Mutations in an antibody Fv designed against acetone carboxylase

This site on acetone carboxylase from Agrococcus casei asks a binder to handle mixed chemistry in a small area. An acidic helix lies beside loops and strands that carry both aromatic and basic side chains, so any charge or nonpolar surface buried against it needs a suitable partner. All structures and binding outcomes here come from computation, and none has been measured.

Target sequence: MTMLGFGSTPTYPQCSKTACREEAKWVVNWRNPKIHDADRIKQWAACDDHRDELYDFVAARDFPVSITPFGIEVSEI

Starting Fv: VH: QVQLKESGPGLVAPSQSLSITCTVSGFSITLGVVNWVRQPPEKGLEWLGMIGSSSRTTYNSALKSRLSITKDNSKSQVFLKMNSLQTDDTARYYCAMYVLSIKKQYWGQGTLVTVSA VL: NIMMTQSPSSLAVSAGEKVTMSCKSSQSLYNKDLEVDILAWYQQKPGQSPKLLIYWADVRDSGVPDRFTGSGSGTDFTLTINSVQTEDLAVYYCHQYLDERTFGGGTKLEIK

This is the structural model for those sequences.
Amino acid sequence: MTMLGFGSTPTYPQCSKTACREEAKWVVNWRNPKIHDADRIKQWAACDDHRDELYDFVAARDFPVSITPFGIEVSEI
Amino acid sequence: QVQLKESGPGLVAPSQSLSITCTVSGFSITLGVVNWVRQPPEKGLEWLGMIGSSSRTTYNSALKSRLSITKDNSKSQVFLKMNSLQTDDTARYYCAMYVLSIKKQYWGQGTLVTVSA
Amino acid sequence: NIMMTQSPSSLAVSAGEKVTMSCKSSQSLYNKDLEVDILAWYQQKPGQSPKLLIYWADVRDSGVPDRFTGSGSGTDFTLTINSVQTEDLAVYYCHQYLDERTFGGGTKLEIK
């Protein structure tokens, strides 16, 4: 059985960075306007250590992007 | 509206350091990604590096040992420093930024830096 | 690092003619997570700063005339100008921004 986090087996969301197992506290919200409508928002979960890296990766490649705390609903960006 | 303007020394002696300031008006650089690009006279474009939202930087790996990019969000300024200049570092130096809310890319006019004894 | 090769290095055509120029990358520019090719085309007219024309391989930047068309994927990309105008005199650069940022050597377009 593969678990989502570290030593304990919590059901908490994990950071989306490859090989990271830290708890996600943030969401990087972005969308791909080339292939999806504006209501299709993709979400990458992020820990404190990877939040800004994941944001910058998307922003530097010209995608609409925002950061929110985990658990916040996002309807546009 | 949004403007980027580079300010640099013009003439620099070999082996010295270059410092260029990119001043951004009309938009916040706090969450933006700012790139530095140079162009030697009559030649192509070369990317130098970029600085992102948390002041994270990425550099051209061929030049990384000589480069430092920093910023001051409160002054809306991005700084390029390059050490150990040689004559082949003579170029026009540009800063550029994609403004997400406007969905438009902006370039400064560039500043010419001549490295000459 | 990803190398970018443009061809031809220069060409000259009459106004109204169709122009095609090639850009090849040493590695695929497609990113599976982003689902696009991370390739742009820039125009630089004499004495001016570069201007973005095309991003994500085939999307025109706002205000770019529809005679400019980007195409291709993976490692092979093309910029086409369907009916060249005299104001299209420029050097055209392809640009990858998947891993660092690398420009091609440019294609100089002249109008006869």

Heavy- and light-chain residues carry the prefixes H: and L:, and unprefixed residues belong to the target. Numbering runs sequentially along each chain, without a standard antibody scheme.

In the starting model, the heavy chain lies along the helix at Asp52, Glu53, Tyr55, Asp56, Ala59 and Ala60. The light chain meets Trp30, Phe57, Phe63, Lys34, Lys42 and Arg61, and both chains touch Asp62. Each mutant is built on and compared with the reference, the best design so far, which at first is the starting Fv.

1. Following L:Asp33Phe + L:Leu34Lys, the Fv is predicted to bind far less tightly, and it cannot be placed reliably on the target. In CDR-L1 of the reference, L:Asp33 only grazes Trp30 and Trp44, while L:Leu34 rests against Trp30, Phe57 and Phe63. Burying a lysine charge among these rings is probably costly, although the two mutations are not separated.

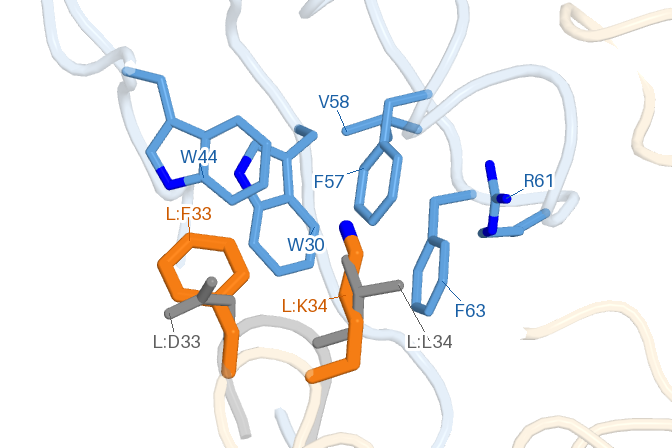
L:Asp33Phe + L:Leu34Lys, laid onto the reference pose near Trp30, Trp44, Phe57 and Phe63, with old side chains gray, new ones orange and target residues blue. Here and below, any dashes link polar atoms that lie close in one sampled model; a bond that most other predictions lack is treated as absent in the text.

2. Compared with the reference, the mutant carrying H:Gly52Phe + H:Tyr98Leu + H:Lys104Pro shows a predicted loss of affinity. H:Phe52 reaches Asp56 and Ala60, but neighbouring H:Val33 loses Ala59 and Ala60, suggesting that the ring crowds it out. H:Leu98 keeps little of the tyrosine's contact with Asp62. Position H:104 has no steady contact in either form, so any effect of proline is likely indirect.

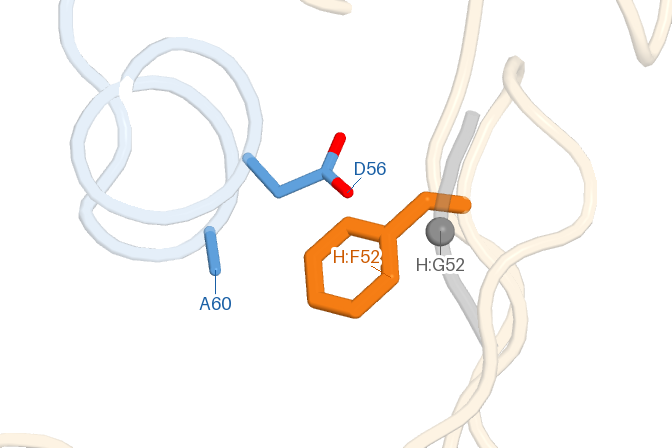
H:Gly52Phe beside Asp56 and Ala60.

3. With L:Leu34Ile applied, predicted binding is reduced. Isoleucine retains Trp30, Phe57, Phe63 and the backbone hydrogen bond to Asn32, and adds Trp44, so the contacts do not explain the decline. Branching closer to the backbone may suit the loop or the aromatic pocket less well.

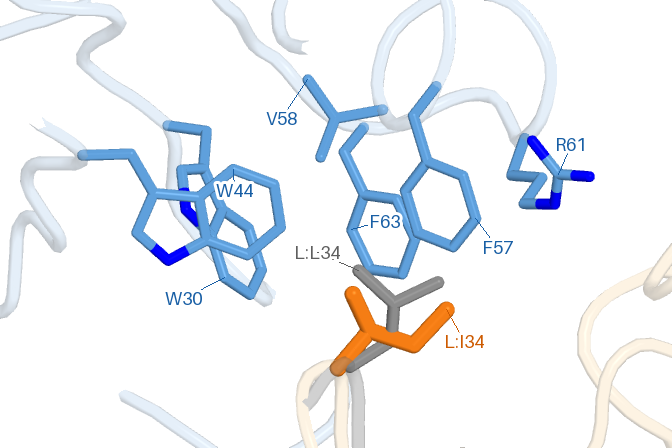
L:Leu34Ile among Trp30, Trp44, Phe57 and Phe63.

4. Following H:Tyr98Arg, the Fv is expected to bind more tightly, and this mutant becomes the reference. In CDR-H3, a ring lying against Asp62 gives way to a salt bridge with it, a plausible source of the gain. L:Tyr55 and L:Tyr97 also close in on Asp62, the latter with a hydrogen bond, while H:Ser53 loses its hydrogen bonds to Asp56.

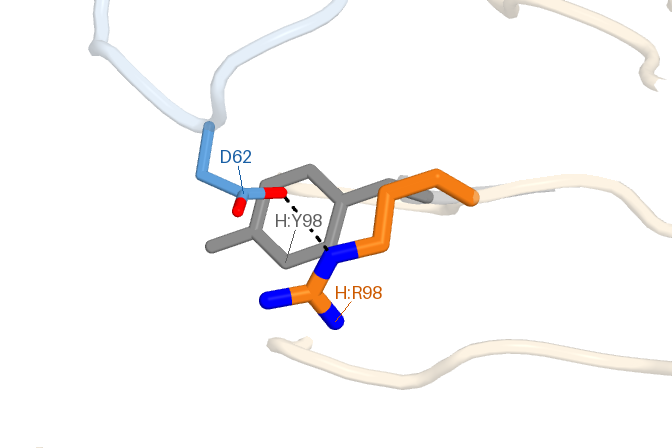
H:Tyr98Arg beside Asp62.

5. Against the reference, H:Arg98Tyr + L:Asp58Tyr brings a large loss of predicted affinity, with no dependable bound model. The mutations remove the partners in two salt bridges, to Asp62 and Lys34 respectively. Because the first simply restores the starting residue, L:Asp58Tyr in CDR-L2 is implicated in the lost pose. A bulky ring may be a poor substitute for a compact polar group beside Lys34.

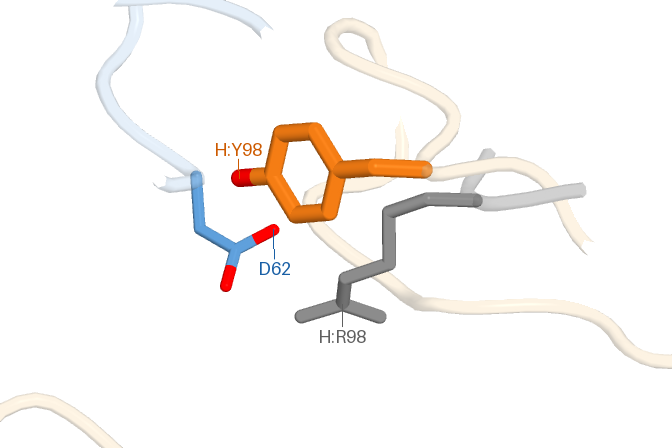
H:Arg98Tyr beside Asp62.

6. With H:Ser54Lys applied, modelled binding is maintained, and the reference stays. This CDR-H2 serine touches Asp52 and hydrogen-bonds to Asp56. Lysine lies along Asp52, Tyr55 and Asp56 and bonds to the last through a backbone contact, but forms no salt bridge. Merely bringing positive charge near the acidic helix appears insufficient.

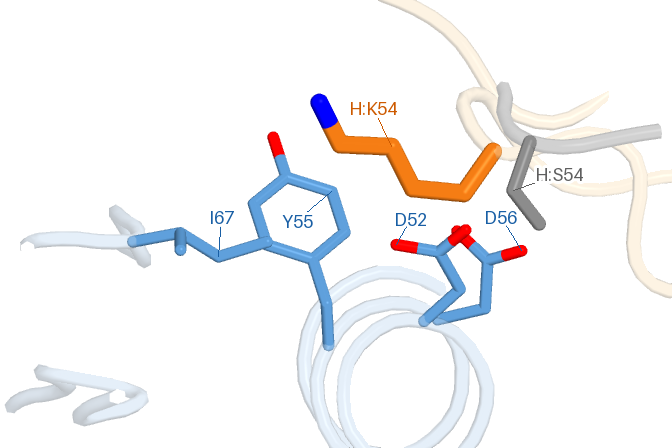
H:Ser54Lys beside Asp52, Tyr55 and Asp56.

7. Following H:Val33Ile + H:Gly52His, the Fv is predicted to bind more tightly, and both mutations are carried forward. In CDR-H1, valine reaches only Ala60 in the reference, whereas the longer isoleucine covers Ala59 too. Histidine settles against Asp56, which glycine hardly reaches. H:Arg56 switches its salt bridge from Glu53 to Asp56, and H:Lys103 gains a hydrogen bond to the Asp62 backbone. Fuller coverage of the helix probably helps, though neither mutation can be credited alone.

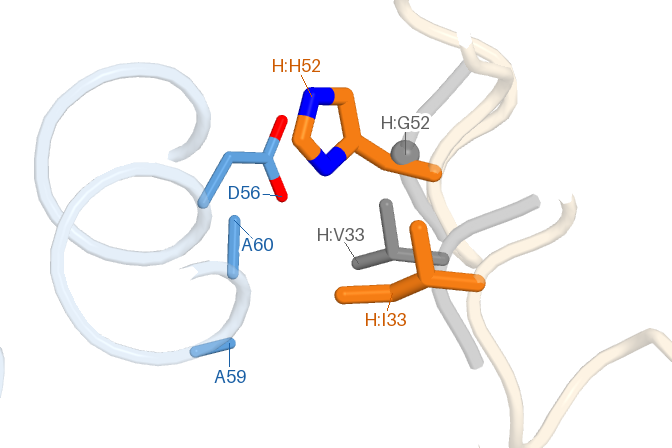
H:Val33Ile + H:Gly52His beside Asp56, Ala59 and Ala60.

8. Relative to the reference, the mutant carrying H:His52Arg + H:Arg98Ile shows a large drop in computed affinity. H:Arg52 gains a salt bridge to Asp56, but H:Ile98 gives up the one to Asp62, and L:Tyr55 also leaves that residue. Asp56 already pairs with H:Arg56, so a second arginine may add little, while isoleucine offers Asp62 no polar group.

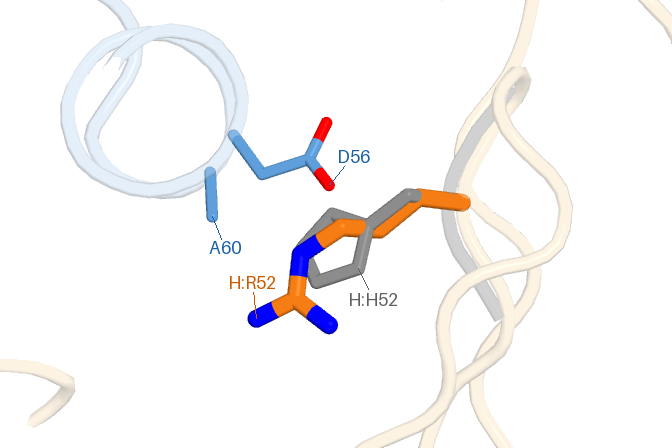
H:His52Arg beside Asp56 and Ala60.

9. With H:Ser53Asp + L:Glu35Tyr + L:Asp58Tyr applied, predicted binding is greatly reduced. H:Asp53 hydrogen-bonds to Tyr55 but puts negative charge near Asp56. L:Tyr35 keeps the contact with Ile35 and loses the salt bridge to Lys42. L:Tyr58 scarcely reaches Lys34, and L:Trp56 loses its backbone hydrogen bond there. All three mutations plausibly worsen the electrostatic match, in unknown shares.

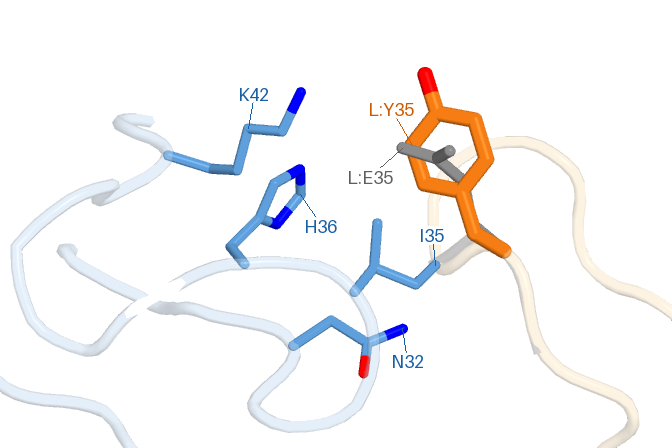
L:Glu35Tyr beside Asn32, Ile35, His36 and Lys42.

10. Following H:Arg98Tyr + H:Lys103Arg + L:Leu98Tyr, the Fv is expected to bind more tightly, and this mutant becomes the reference. H:Tyr98 surrenders the Asp62 salt bridge and only brushes Ala59 and Asp62, so that bridge appears dispensable in this setting. H:Arg103 keeps the lysine's hydrogen bond to the Asp62 backbone and extends to Pro64. L:Tyr98 in CDR-L3 preserves the backbone hydrogen bond to Arg61, and L:Tyr97 regains packing against Asp62. These modest shifts do not clearly account for the gain.

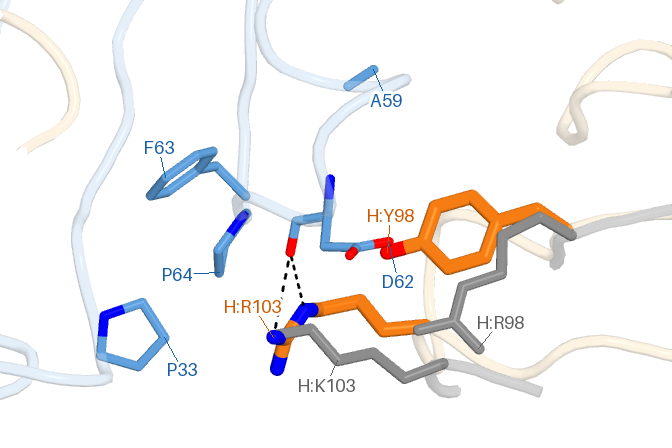
H:Lys103Arg + H:Arg98Tyr near Ala59, Asp62, Phe63 and Pro64.

11. Compared with the reference, the L:Trp56Asn mutant shows a severe loss of predicted affinity and has no reliable pose. This CDR-L2 tryptophan spans Pro33, Lys34, Asp62 and Phe63, with a backbone hydrogen bond to Lys34 and another bond to the Arg61 backbone. Asparagine can donate hydrogen bonds, but presumably lacks the reach and flat surface to join these two target segments.

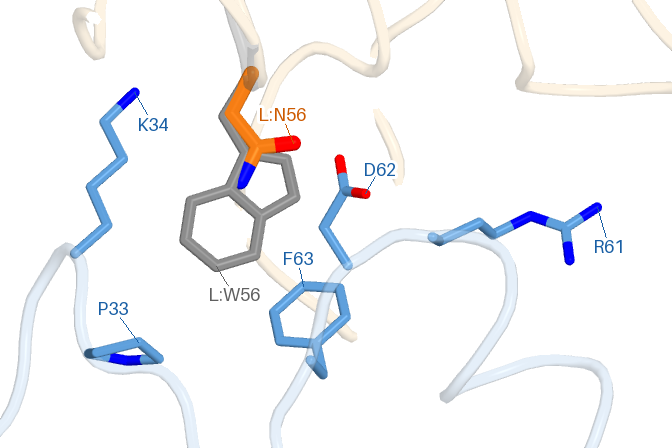
L:Trp56Asn, laid onto the reference pose near Pro33, Lys34, Arg61, Asp62 and Phe63.

12. With H:Arg56Leu + L:Leu34Gly + L:Tyr55Asp applied, predicted binding falls sharply, and no trustworthy complex emerges. In the reference, H:Arg56 pairs with Asp56, L:Leu34 touches Trp30, Trp44, Phe57, Arg61 and Phe63, and the framework residue L:Tyr55 leans on Asp62. The mutations would remove a salt bridge, empty the aromatic pocket and set one acid near another. Any of these could contribute.

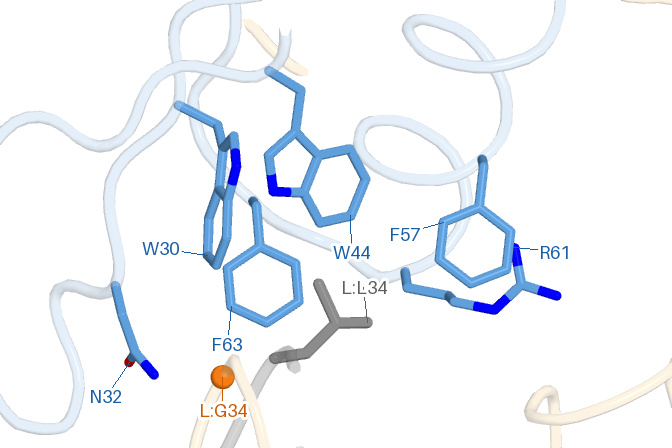
L:Leu34Gly, laid onto the reference pose near Trp30, Trp44, Phe57 and Phe63.

13. Following L:Leu34Phe + L:Trp56Leu, the Fv is predicted to bind far less tightly. L:Phe34 keeps all of leucine's contacts and adds Val58. L:Leu56 still touches Pro33, Lys34 and Phe63, but loses Asp62 and both hydrogen bonds. The Lys42 salt bridge and the bonds from H:Arg103 to Asp62 and L:Tyr97 to Arg61 also disappear. Given mutant 11, the missing tryptophan is the likelier cause, though phenylalanine may also displace its neighbours.

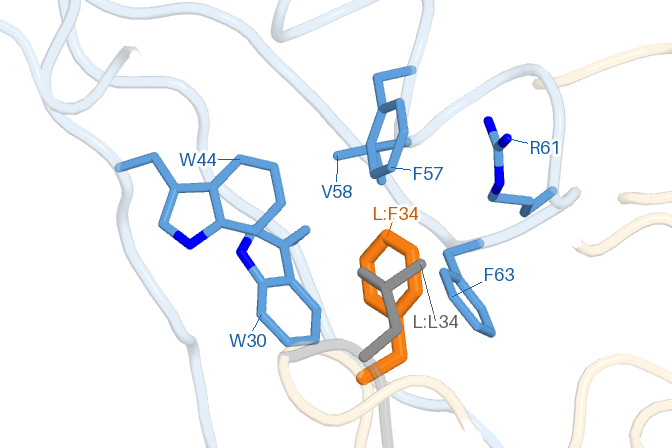
L:Leu34Phe among Trp30, Trp44, Phe57, Val58 and Phe63.

14. Against the reference, L:Asp58Asn + L:Tyr98Phe gives essentially no change in computed affinity, and neither mutation is kept. L:Asn58 replaces the Lys34 salt bridge with a hydrogen bond, while L:Phe98 retains the backbone bond to Arg61. Together with the tyrosine mutants at L:58, this suggests that a compact polar partner for Lys34 matters more than a full charge. The hydroxyl at L:98 seems unnecessary.

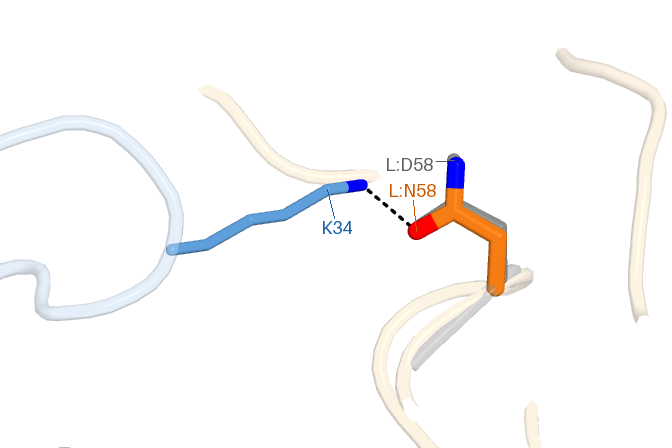
L:Asp58Asn beside Lys34.

15. With H:Ile33Val + H:Arg56Ser + L:Tyr97Phe applied, modelled binding is reduced, and the reference stays. H:Val33 loses both alanines, and H:Ser56 is too short to keep the arginine's hold on Asp52, Glu53 and Asp56. L:Phe97 still lies against Arg61 and Asp62 but hydrogen-bonds to neither. H:Tyr98 takes over from H:Arg103 at the Asp62 backbone, apparently without offsetting these combined losses.

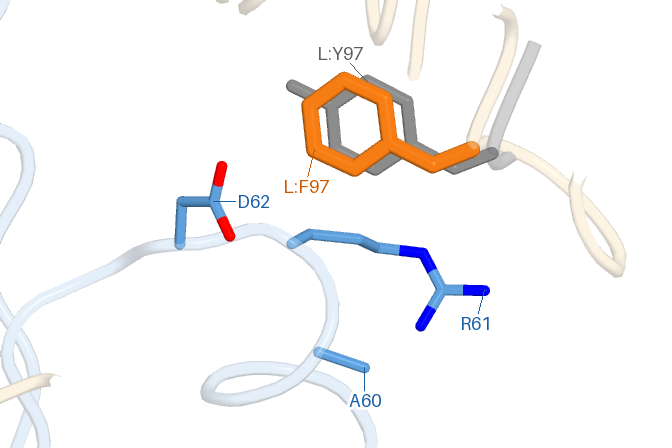
L:Tyr97Phe beside Ala60, Arg61 and Asp62.

The best design is mutant 10, which has a confidently modelled interface and is predicted to bind far more tightly than the starting Fv. Its net mutations are H:Val33Ile + H:Gly52His + H:Lys103Arg + L:Leu98Tyr, with H:98 back at tyrosine.

Final Fv: VH: QVQLKESGPGLVAPSQSLSITCTVSGFSITLGIVNWVRQPPEKGLEWLGMIHSSSRTTYNSALKSRLSITKDNSKSQVFLKMNSLQTDDTARYYCAMYVLSIRKQYWGQGTLVTVSA VL: NIMMTQSPSSLAVSAGEKVTMSCKSSQSLYNKDLEVDILAWYQQKPGQSPKLLIYWADVRDSGVPDRFTGSGSGTDFTLTINSVQTEDLAVYYCHQYYDERTFGGGTKLEIK

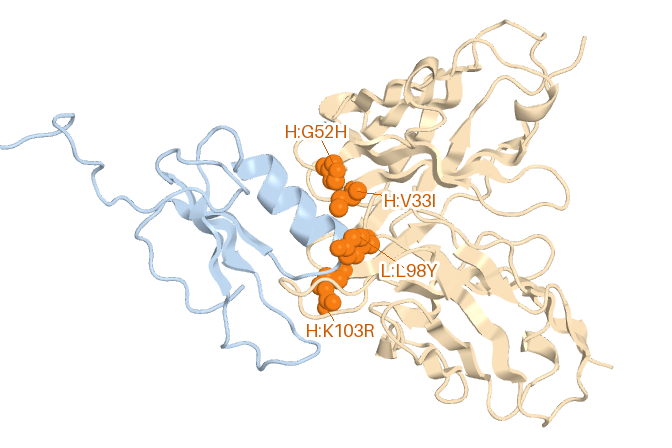
The whole final complex, with the target pale blue, the Fv pale orange and side chains that differ from the start shown as orange spheres.

The predictions favor two light-chain anchors, each supported by a single mutation. One is tryptophan at L:56, offering a broad ring and hydrogen bonding between Pro33–Lys34 and Arg61–Phe63. The other is leucine at L:34, in the pocket of Trp30, Trp44, Phe57 and Phe63, where even isoleucine fares worse.

Evidence for the surrounding positions comes mostly from combined mutations. Along the helix, the models favor isoleucine at H:33 over Ala59 and Ala60, with histidine at H:52 and arginine at H:56 facing Asp56. Around Asp62 they favor hydrogen-bond donors, namely L:Tyr97 and H:Arg103, with arginine or tyrosine at H:98 depending on the setting. Lys34 is suited by aspartate or asparagine at L:58, and Lys42 by glutamate at L:35. There is some latitude at H:54 and L:98.

The predictions argue against shrinking either anchor, placing charge in the aromatic pocket, bringing acids near Asp56 or Asp62, and replacing the lysines' polar partners with bulky rings. An added contact or salt bridge is not enough by itself, so check what the neighbouring residues lose in exchange.